Designing a Minibinder Against a Rieske Domain

The target is a Rieske 2Fe-2S domain-containing protein from Sphingobacteriales, and the sequence used may be one domain of it. Rieske domains carry an iron-sulfur cluster and typically serve in electron transfer.

Target sequence: MNRRDFIHTSCLTCAASVGILSLLQSCTTNKYVSNFKIDQKKLSVKRAEFTVVKKGKTIQQKFILLKPETSPFPIALYQLPNDQFKALYLECSHQGCELNPYETALVCPCHGAEFNTKGEVTQGPAEASLKTFVTSSDAENVYIQLA

The site combines strand residues (Val107, Cys108, Gly112, Glu114) with loop residues, chiefly Tyr102, Ala105, Pro109, Cys110, His111 and Gln123. It therefore offers greasy and aromatic surface, exposed backbone, and a negative charge at Glu114.

The binder is a 64-residue, three-helix minibinder. Helix 1 reaches the target through residue 14, helix 2 through residues 18 to 26, and helix 3 through residues 45 to 56.

Starting design: DRRETLEAILRFLEEFDWRKISQPLQRMAAEAKSEEERQRIKRIIEGLVFIRFIMKQRLRELLA

The two are predicted to dock like this:
Amino acid sequence: MNRRDFIHTSCLTCAASVGILSLLQSCTTNKYVSNFKIDQKKLSVKRAEFTVVKKGKTIQQKFILLKPETSPFPIALYQLPNDQFKALYLECSHQGCELNPYETALVCPCHGAEFNTKGEVTQGPAEASLKTFVTSSDAENVYIQLA
Amino acid sequence: DRRETLEAILRFLEEFDWRKISQPLQRMAAEAKSEEERQRIKRIIEGLVFIRFIMKQRLRELLA
């Protein structure tokens, strides 16, 4: 076998391990909600988008991801206690890397900064909170003021 | 004891200078010969930082 075949075999073994972890993350964290409307810089999305059915059970997701075409970074819309919402712009305040959102935190892969679901820094090197958007809601929808 | 060990591991993960892992890997990505190789390195960085976050989360649950 030549060097190219050895490299491919080694890469497949390493990639299988990392790929499995990445696939699990992608299945749980990277799915964008496309069912939203924008009218004059106000995004509306149905509350029902937080609800998923898994194995016959209804589950409330802690957040949903939105990526309007005009937004350079995604927006994580978190559902907080007492019918509150937080819309976080997924640009890391340290050096502008895209954040990976999770149920209780947002994590920057570039330098390891972490933020809570209010957008506040919980792990350096970031020092500033994330950009947020004003939110409101009614019985059927959540609204995000994009501008 | 067990609690002291878990607390020490958590402190290590919280205080670890992530740049010691991320900077060499980012340099490797910048020197990558193909976009495919660059993306694989990016996925490794993302996987490692996620593992650190999960380990801290699990340790905090055990210590609660």

Structures and outcomes alike were computed, not measured, so the effects described here are plausible predictions that no experiment has checked. Each variant was compared with the working design, the best one so far.

1. The first variant combined E14D + R19S + Q26D + F50I, on all three helices. It ranked about level with the starting design, which remained the working design. Asp26 gained a hydrogen bond to target His111, and Val49 reached Gly112. Against that, Ser19 lost Arg19's contact with His111, Ile50 touched Tyr102 only lightly where Phe50 had rested against it, and Trp18 and Ser22 lost their hydrogen bonds to the backbone of Pro109 and Cys110. Gains and losses may have roughly cancelled.

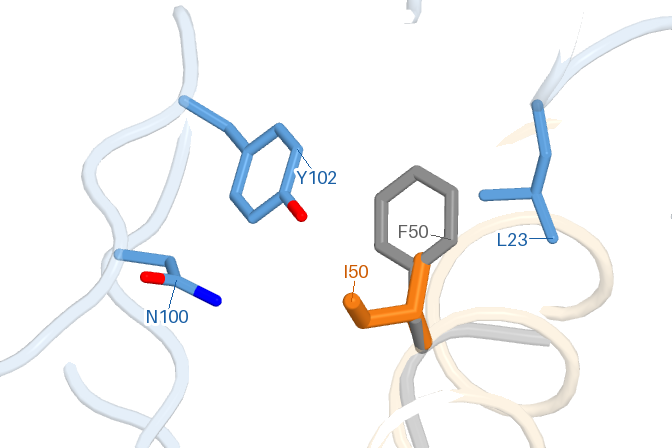
F50I with the old binder laid onto the new pose: old side chain gray, new one orange, and target residues Leu23, Asn100 and Tyr102 blue. Dashes in these pictures mark polar contacts in a single prediction; the text goes by what most predictions agree on, which may be fewer bonds.

2. Next came S22H + R43S + F50Y + F53W. This variant scored below the working design, which was kept. In the working design, Ser22 hydrogen-bonded to the backbone of Cys110, Phe50 lay against Tyr102, and Phe53 filled a spot beside Ala105, Val107 and Glu114; Arg43 had no lasting contact. The model gave no reliable placement for the variant, so its new contacts cannot be read. Larger side chains at 22 and 53 may have fitted poorly, but the four mutations cannot be separated.

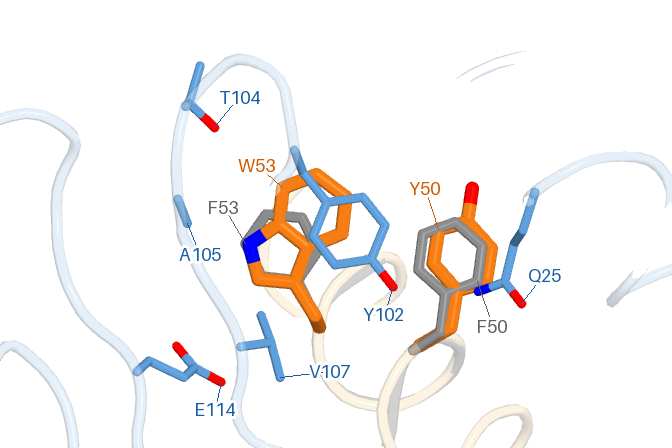
F53W and F50Y, with the variant laid onto the earlier design's pose, near target residues Tyr102, Ala105, Val107 and Glu114.

3. A single mutation on helix 3, R52I, made the third variant. It was a poorer predicted binder than the working design and was not carried forward. Arg52 had hydrogen-bonded to the backbone of Gly112 and formed a salt bridge with Glu114. Isoleucine has neither charge nor a polar group to replace them, which probably explains the drop, although the variant's own pose was too uncertain to inspect.

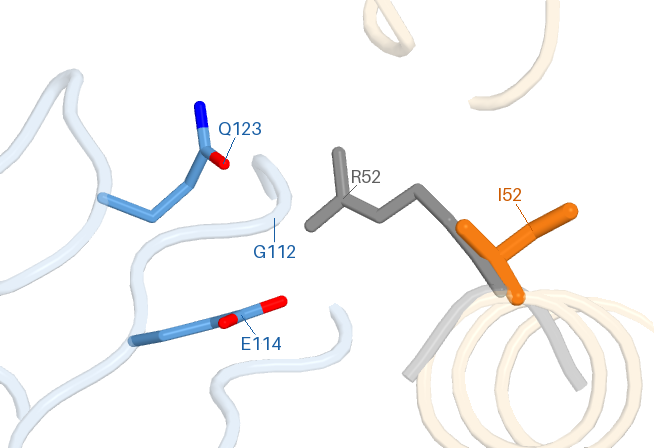
R52I, with the variant laid onto the earlier design's pose, near target residues Gly112, Glu114 and Gln123.

4. E46K + F50M changed two helix 3 residues. The pair came out behind in the prediction, and the working design stood. Glu46 had sat against Pro109 and Phe50 against Tyr102. Methionine lacks the aromatic ring that Phe50 offered Tyr102, a possible reason for the loss. Still, no dependable pose was available, and neither mutation can be blamed alone.

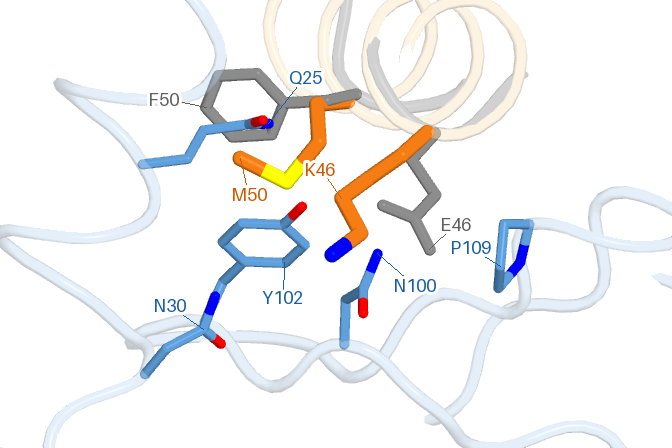
F50M and E46K, with the variant laid onto the earlier design's pose, near target residues Asn100, Tyr102 and Pro109.

5. I44T replaced a greasy helix 3 residue with a smaller, polar one. The variant scored about the same as the working design, which did not change. Neither Ile44 nor Thr44 made a lasting contact with the target, so the interface had little to gain or lose here directly, even though the predicted pose shifted.

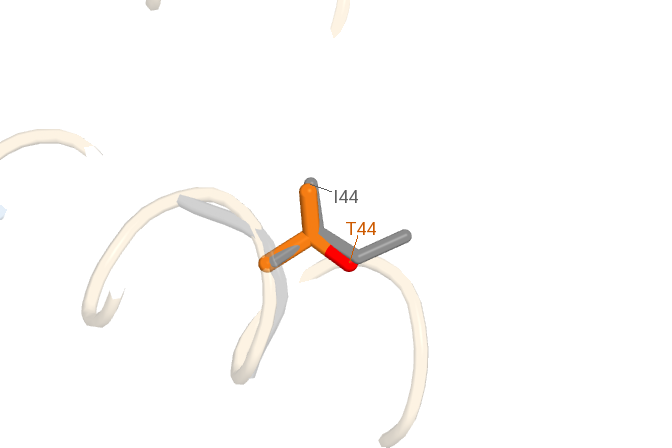
I44T, with the old binder laid onto the new pose; no target residue is close enough to be drawn.

6. K56R kept the positive charge near the end of helix 3 while enlarging the side chain. It was predicted to destabilize the complex, and the working design was retained. Lys56 had formed a salt bridge with Glu114 and a hydrogen bond to Gln123. Since arginine is also positive, charge alone does not seem to be enough, and its larger head group may fit less well. The new pose was too unsure to show what replaced those contacts.

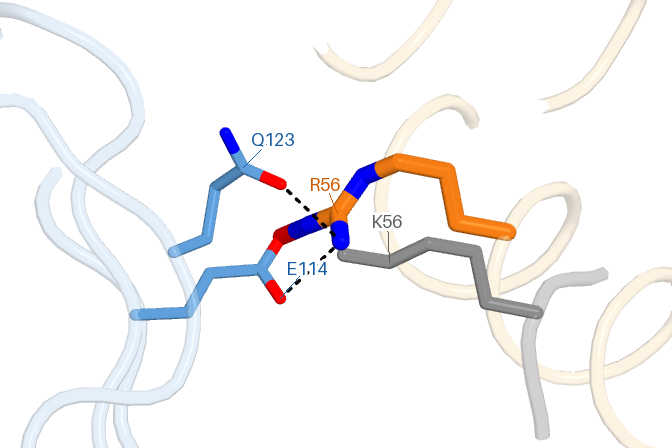
K56R near target residues Glu114 and Gln123.

7. E14H + Q26H + K33R + I51A spread four mutations over helix 1, helix 2, a loop and helix 3. The variant ranked far better and became the working design. His14 kept the backbone hydrogen bond to Gln123 and added one from its side chain. His26, replacing a glutamine that only grazed Cys110, hydrogen-bonded to that residue's backbone and to His111, and lay against both. Arg33 and Ala51 made no lasting contact. The pose moved, costing Trp18 and Ser22 their hydrogen bonds to the backbone of Pro109 and Cys110. The new histidine contacts are a likely source of the gain, but no single mutation was isolated.

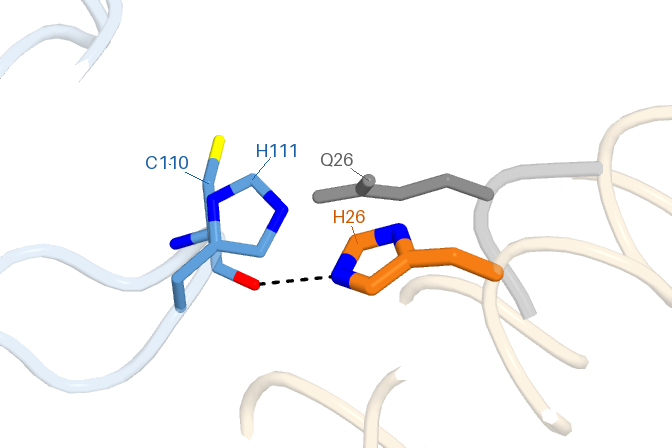
Q26H near target residues Cys110 and His111.

8. S22T was made on that new working design. It came out ahead in the prediction and was carried forward. Ser22 no longer had a steady contact after the earlier shift, whereas Thr22 hydrogen-bonded to His111. Neighbouring Arg19 also came to rest against His111 and Pro125. Threonine keeps serine's hydroxyl and adds a methyl group, and that modest extra bulk may have helped settle this stretch of helix 2.

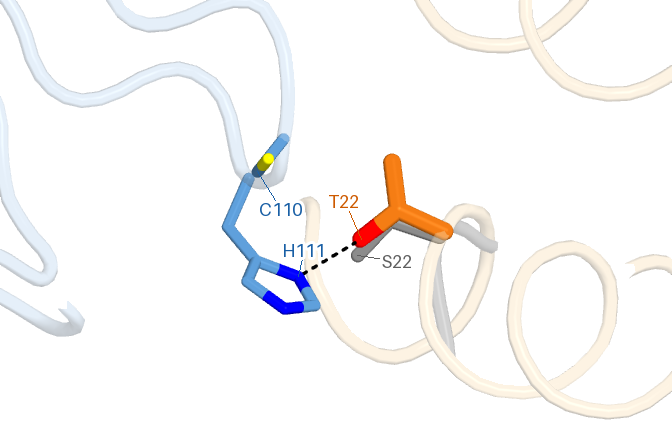
S22T, with the old binder laid onto the new pose, near target residues Cys110 and His111.

9. W18L + E46K paired a smaller greasy residue on helix 2 with a charge reversal on helix 3. The variant was a better predicted binder and became the working design. Yet the listed contacts hardly changed: residue 18 brushed His111 before and after, and residue 46 stayed against Pro109. The contacts therefore do not explain the improvement, nor do they show which mutation mattered.

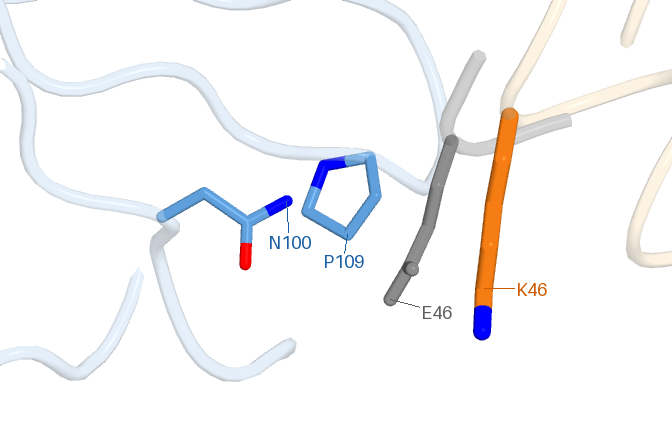
E46K near target residues Asn100 and Pro109.

10. Q23D + I54F added a negative charge on helix 2 and an aromatic ring on helix 3. It ranked worse than the working design, which stayed in place. Phe54 did gain contact with Tyr102, Phe50 reached Asn100 and Val107, and His26 hydrogen-bonded to His111. However, Thr22 lost its own hydrogen bond to His111, which may have outweighed the added contacts. Asp23 only grazed His111, as Gln23 had.

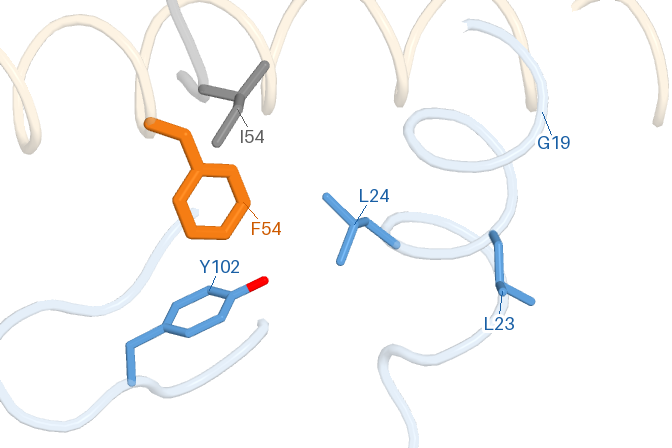
I54F near target residues Gly19, Leu23, Leu24 and Tyr102.

11. R19H exchanged a long, charged side chain on helix 2 for a shorter aromatic one. The result scored below the working design and was set aside. His19 still lay against His111 and Pro125 and even added His94. Once again the pose shifted and Thr22 lost its hydrogen bond to His111, a plausible reason for the decline.

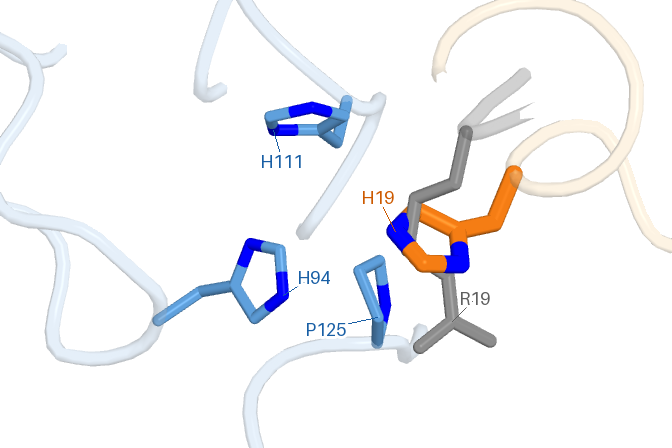
R19H near target residues His94, His111 and Pro125.

12. E36R reversed a charge at the start of helix 3. The variant was predicted to bind about as well as the working design, which was left unchanged. Neither side chain had a lasting contact with the target, so the charge probably had little to act on there, though the pose moved.

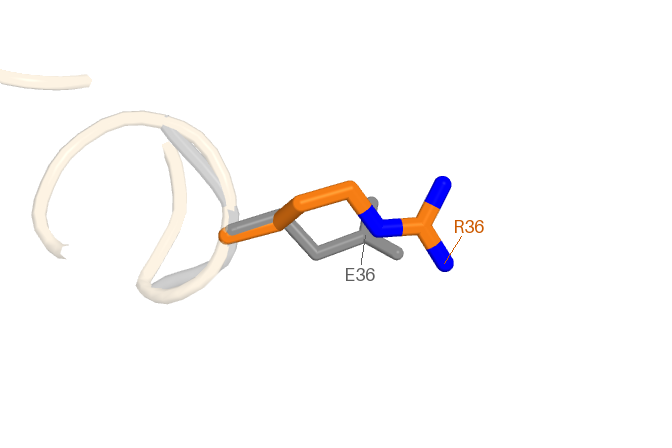
E36R, with the old binder laid onto the new pose; no target residue is close enough to be drawn.

13. V49A + F53L trimmed two greasy residues in the middle of helix 3. The variant ranked far worse, and the working design was kept. Val49 had rested against Pro109 and Gly112, while Ala49 only brushed Val107. Leu53 held Ala105, Val107 and Glu114 but lost Tyr102. Thr22's hydrogen bond to His111 also disappeared, as did Arg19's contact with Pro125. New contacts from Ile45 and Lys46 did not compensate. Lost greasy bulk is the likely cause, shared between the two positions.

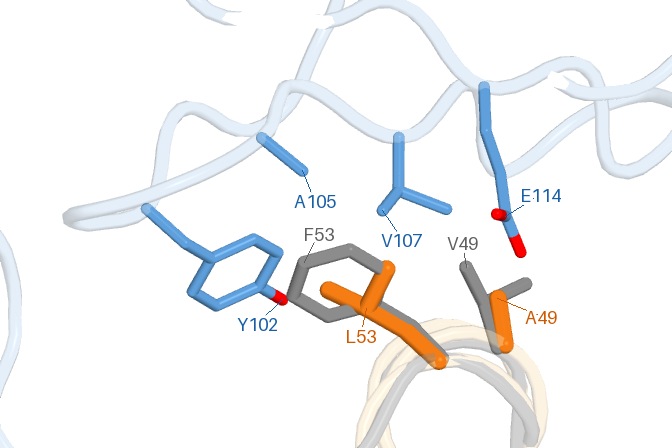
F53L and V49A, with the old binder laid onto the new pose, near target residues Tyr102, Ala105, Val107 and Glu114.

14. D1G altered the first residue, in a loop. It made no clear difference in the prediction, and the working design remained. Residue 1 had no steady contact with the target in either version, so a flat result is unsurprising despite a shifted pose.

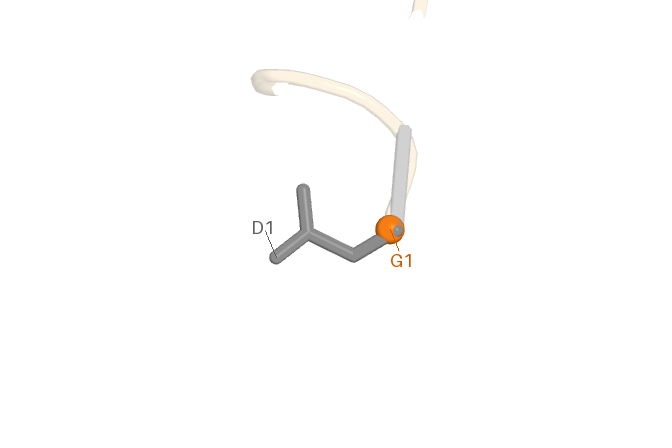
D1G, with the old binder laid onto the new pose; no target residue is close enough to be drawn.

15. H14D + R19T changed one residue on helix 1 and one on helix 2. Together they were predicted to destabilize the complex, so neither was carried forward. Asp14 kept the backbone hydrogen bond to Gln123 but lost the one His14 made with its side chain. Thr19 still lay against His111 and Pro125. The lost hydrogen bond may account for part of the drop, but R19T cannot be ruled out.

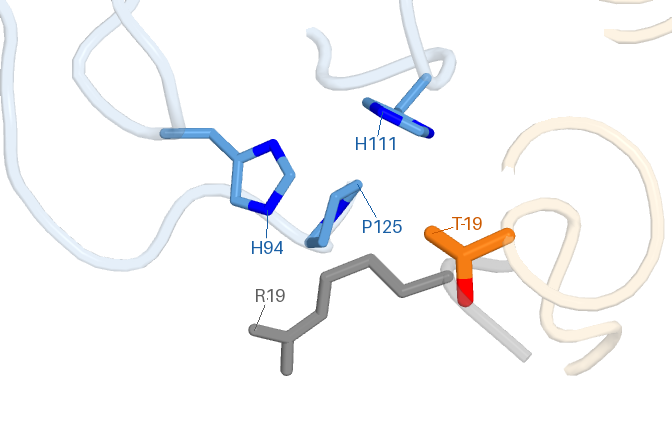
R19T near target residues His94, His111 and Pro125.

16. K56E reversed the charge at position 56 of helix 3. The variant scored far below the working design, which stood. Lys56 had paired with Glu114 and hydrogen-bonded to Gln123. A glutamate would bring like charge towards Glu114, and repulsion is the probable reason, though no trustworthy pose was available to confirm it.

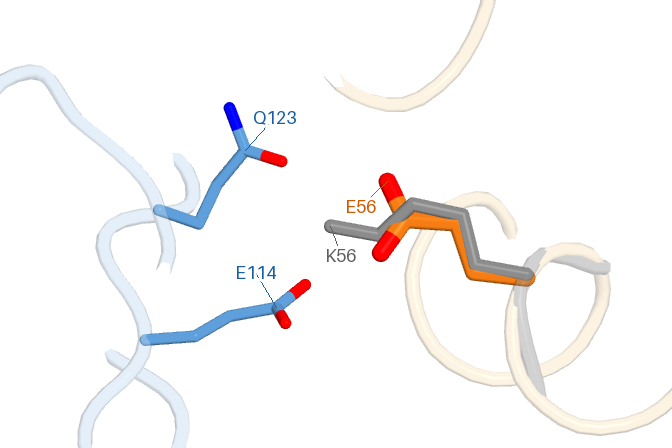
K56E, with the variant laid onto the earlier design's pose, near target residues Glu114 and Gln123.

17. V49F + R58T enlarged a central helix 3 residue and removed a positive charge further along. The variant came out far behind in the prediction, leaving the working design in place. Phe49 touched Pro109, His111 and Gly112, one residue more than Val49. Yet Arg19 lost Pro125, Thr22 lost its hydrogen bond to His111, and His26 no longer lay against His111. The bulky ring may have disturbed helix 2's contacts. Residue 58 touched nothing lasting in either version, but its effect was not tested separately.

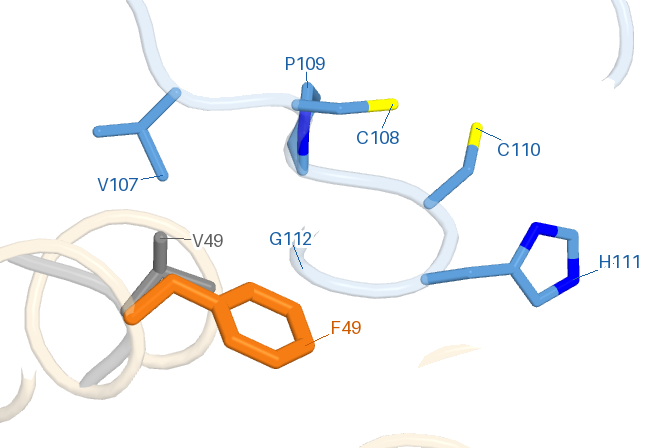
V49F, with the old binder laid onto the new pose, near target residues Val107, Pro109, Cys110, His111 and Gly112.

The best design overall was the ninth variant, which carries E14H, W18L, S22T, Q26H, K33R, E46K and I51A relative to the start. It was predicted to be a far better binder than the starting design.

Final design: DRRETLEAILRFLHEFDLRKITQPLHRMAAEARSEEERQRIKRIIKGLVFARFIMKQRLRELLA

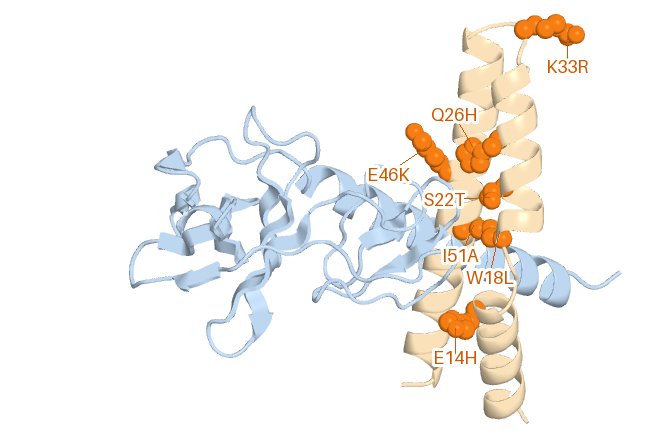
The whole final complex, with the target pale blue, the binder pale orange, and the side chains that differ from the start shown as orange spheres.

For this target, the predictions favor a helix 3 that joins a greasy centre to positive charge. Position 56 wants lysine: arginine ranked worse and glutamate far worse, each tested alone. Position 52 wants a polar, positive residue such as arginine to reach Gly112's backbone, and isoleucine there should be avoided. Position 49 seems to need valine's middling size, since variants with alanine or phenylalanine both fell far behind, though each carried a second mutation. Phenylalanine remains the favored choice at 53 beside Tyr102, Ala105 and Val107, and more tentatively at 50 against Tyr102, where a mixed variant with isoleucine came out level.

On helix 2, threonine at 22 is the clearest gain, through its hydrogen bond to His111, and variants that lost that bond all ranked lower. Arginine at 19 is preferred to histidine, while the evidence on serine and threonine there is mixed with other changes. Histidines at 14 and 26 suit Gln123, Cys110 and His111, but they arrived together and their shares are unknown. The same caution applies to leucine at 18 and lysine at 46. Above all, the predictions warn against judging a mutation by its new contacts alone, because several variants gained some and still ranked worse.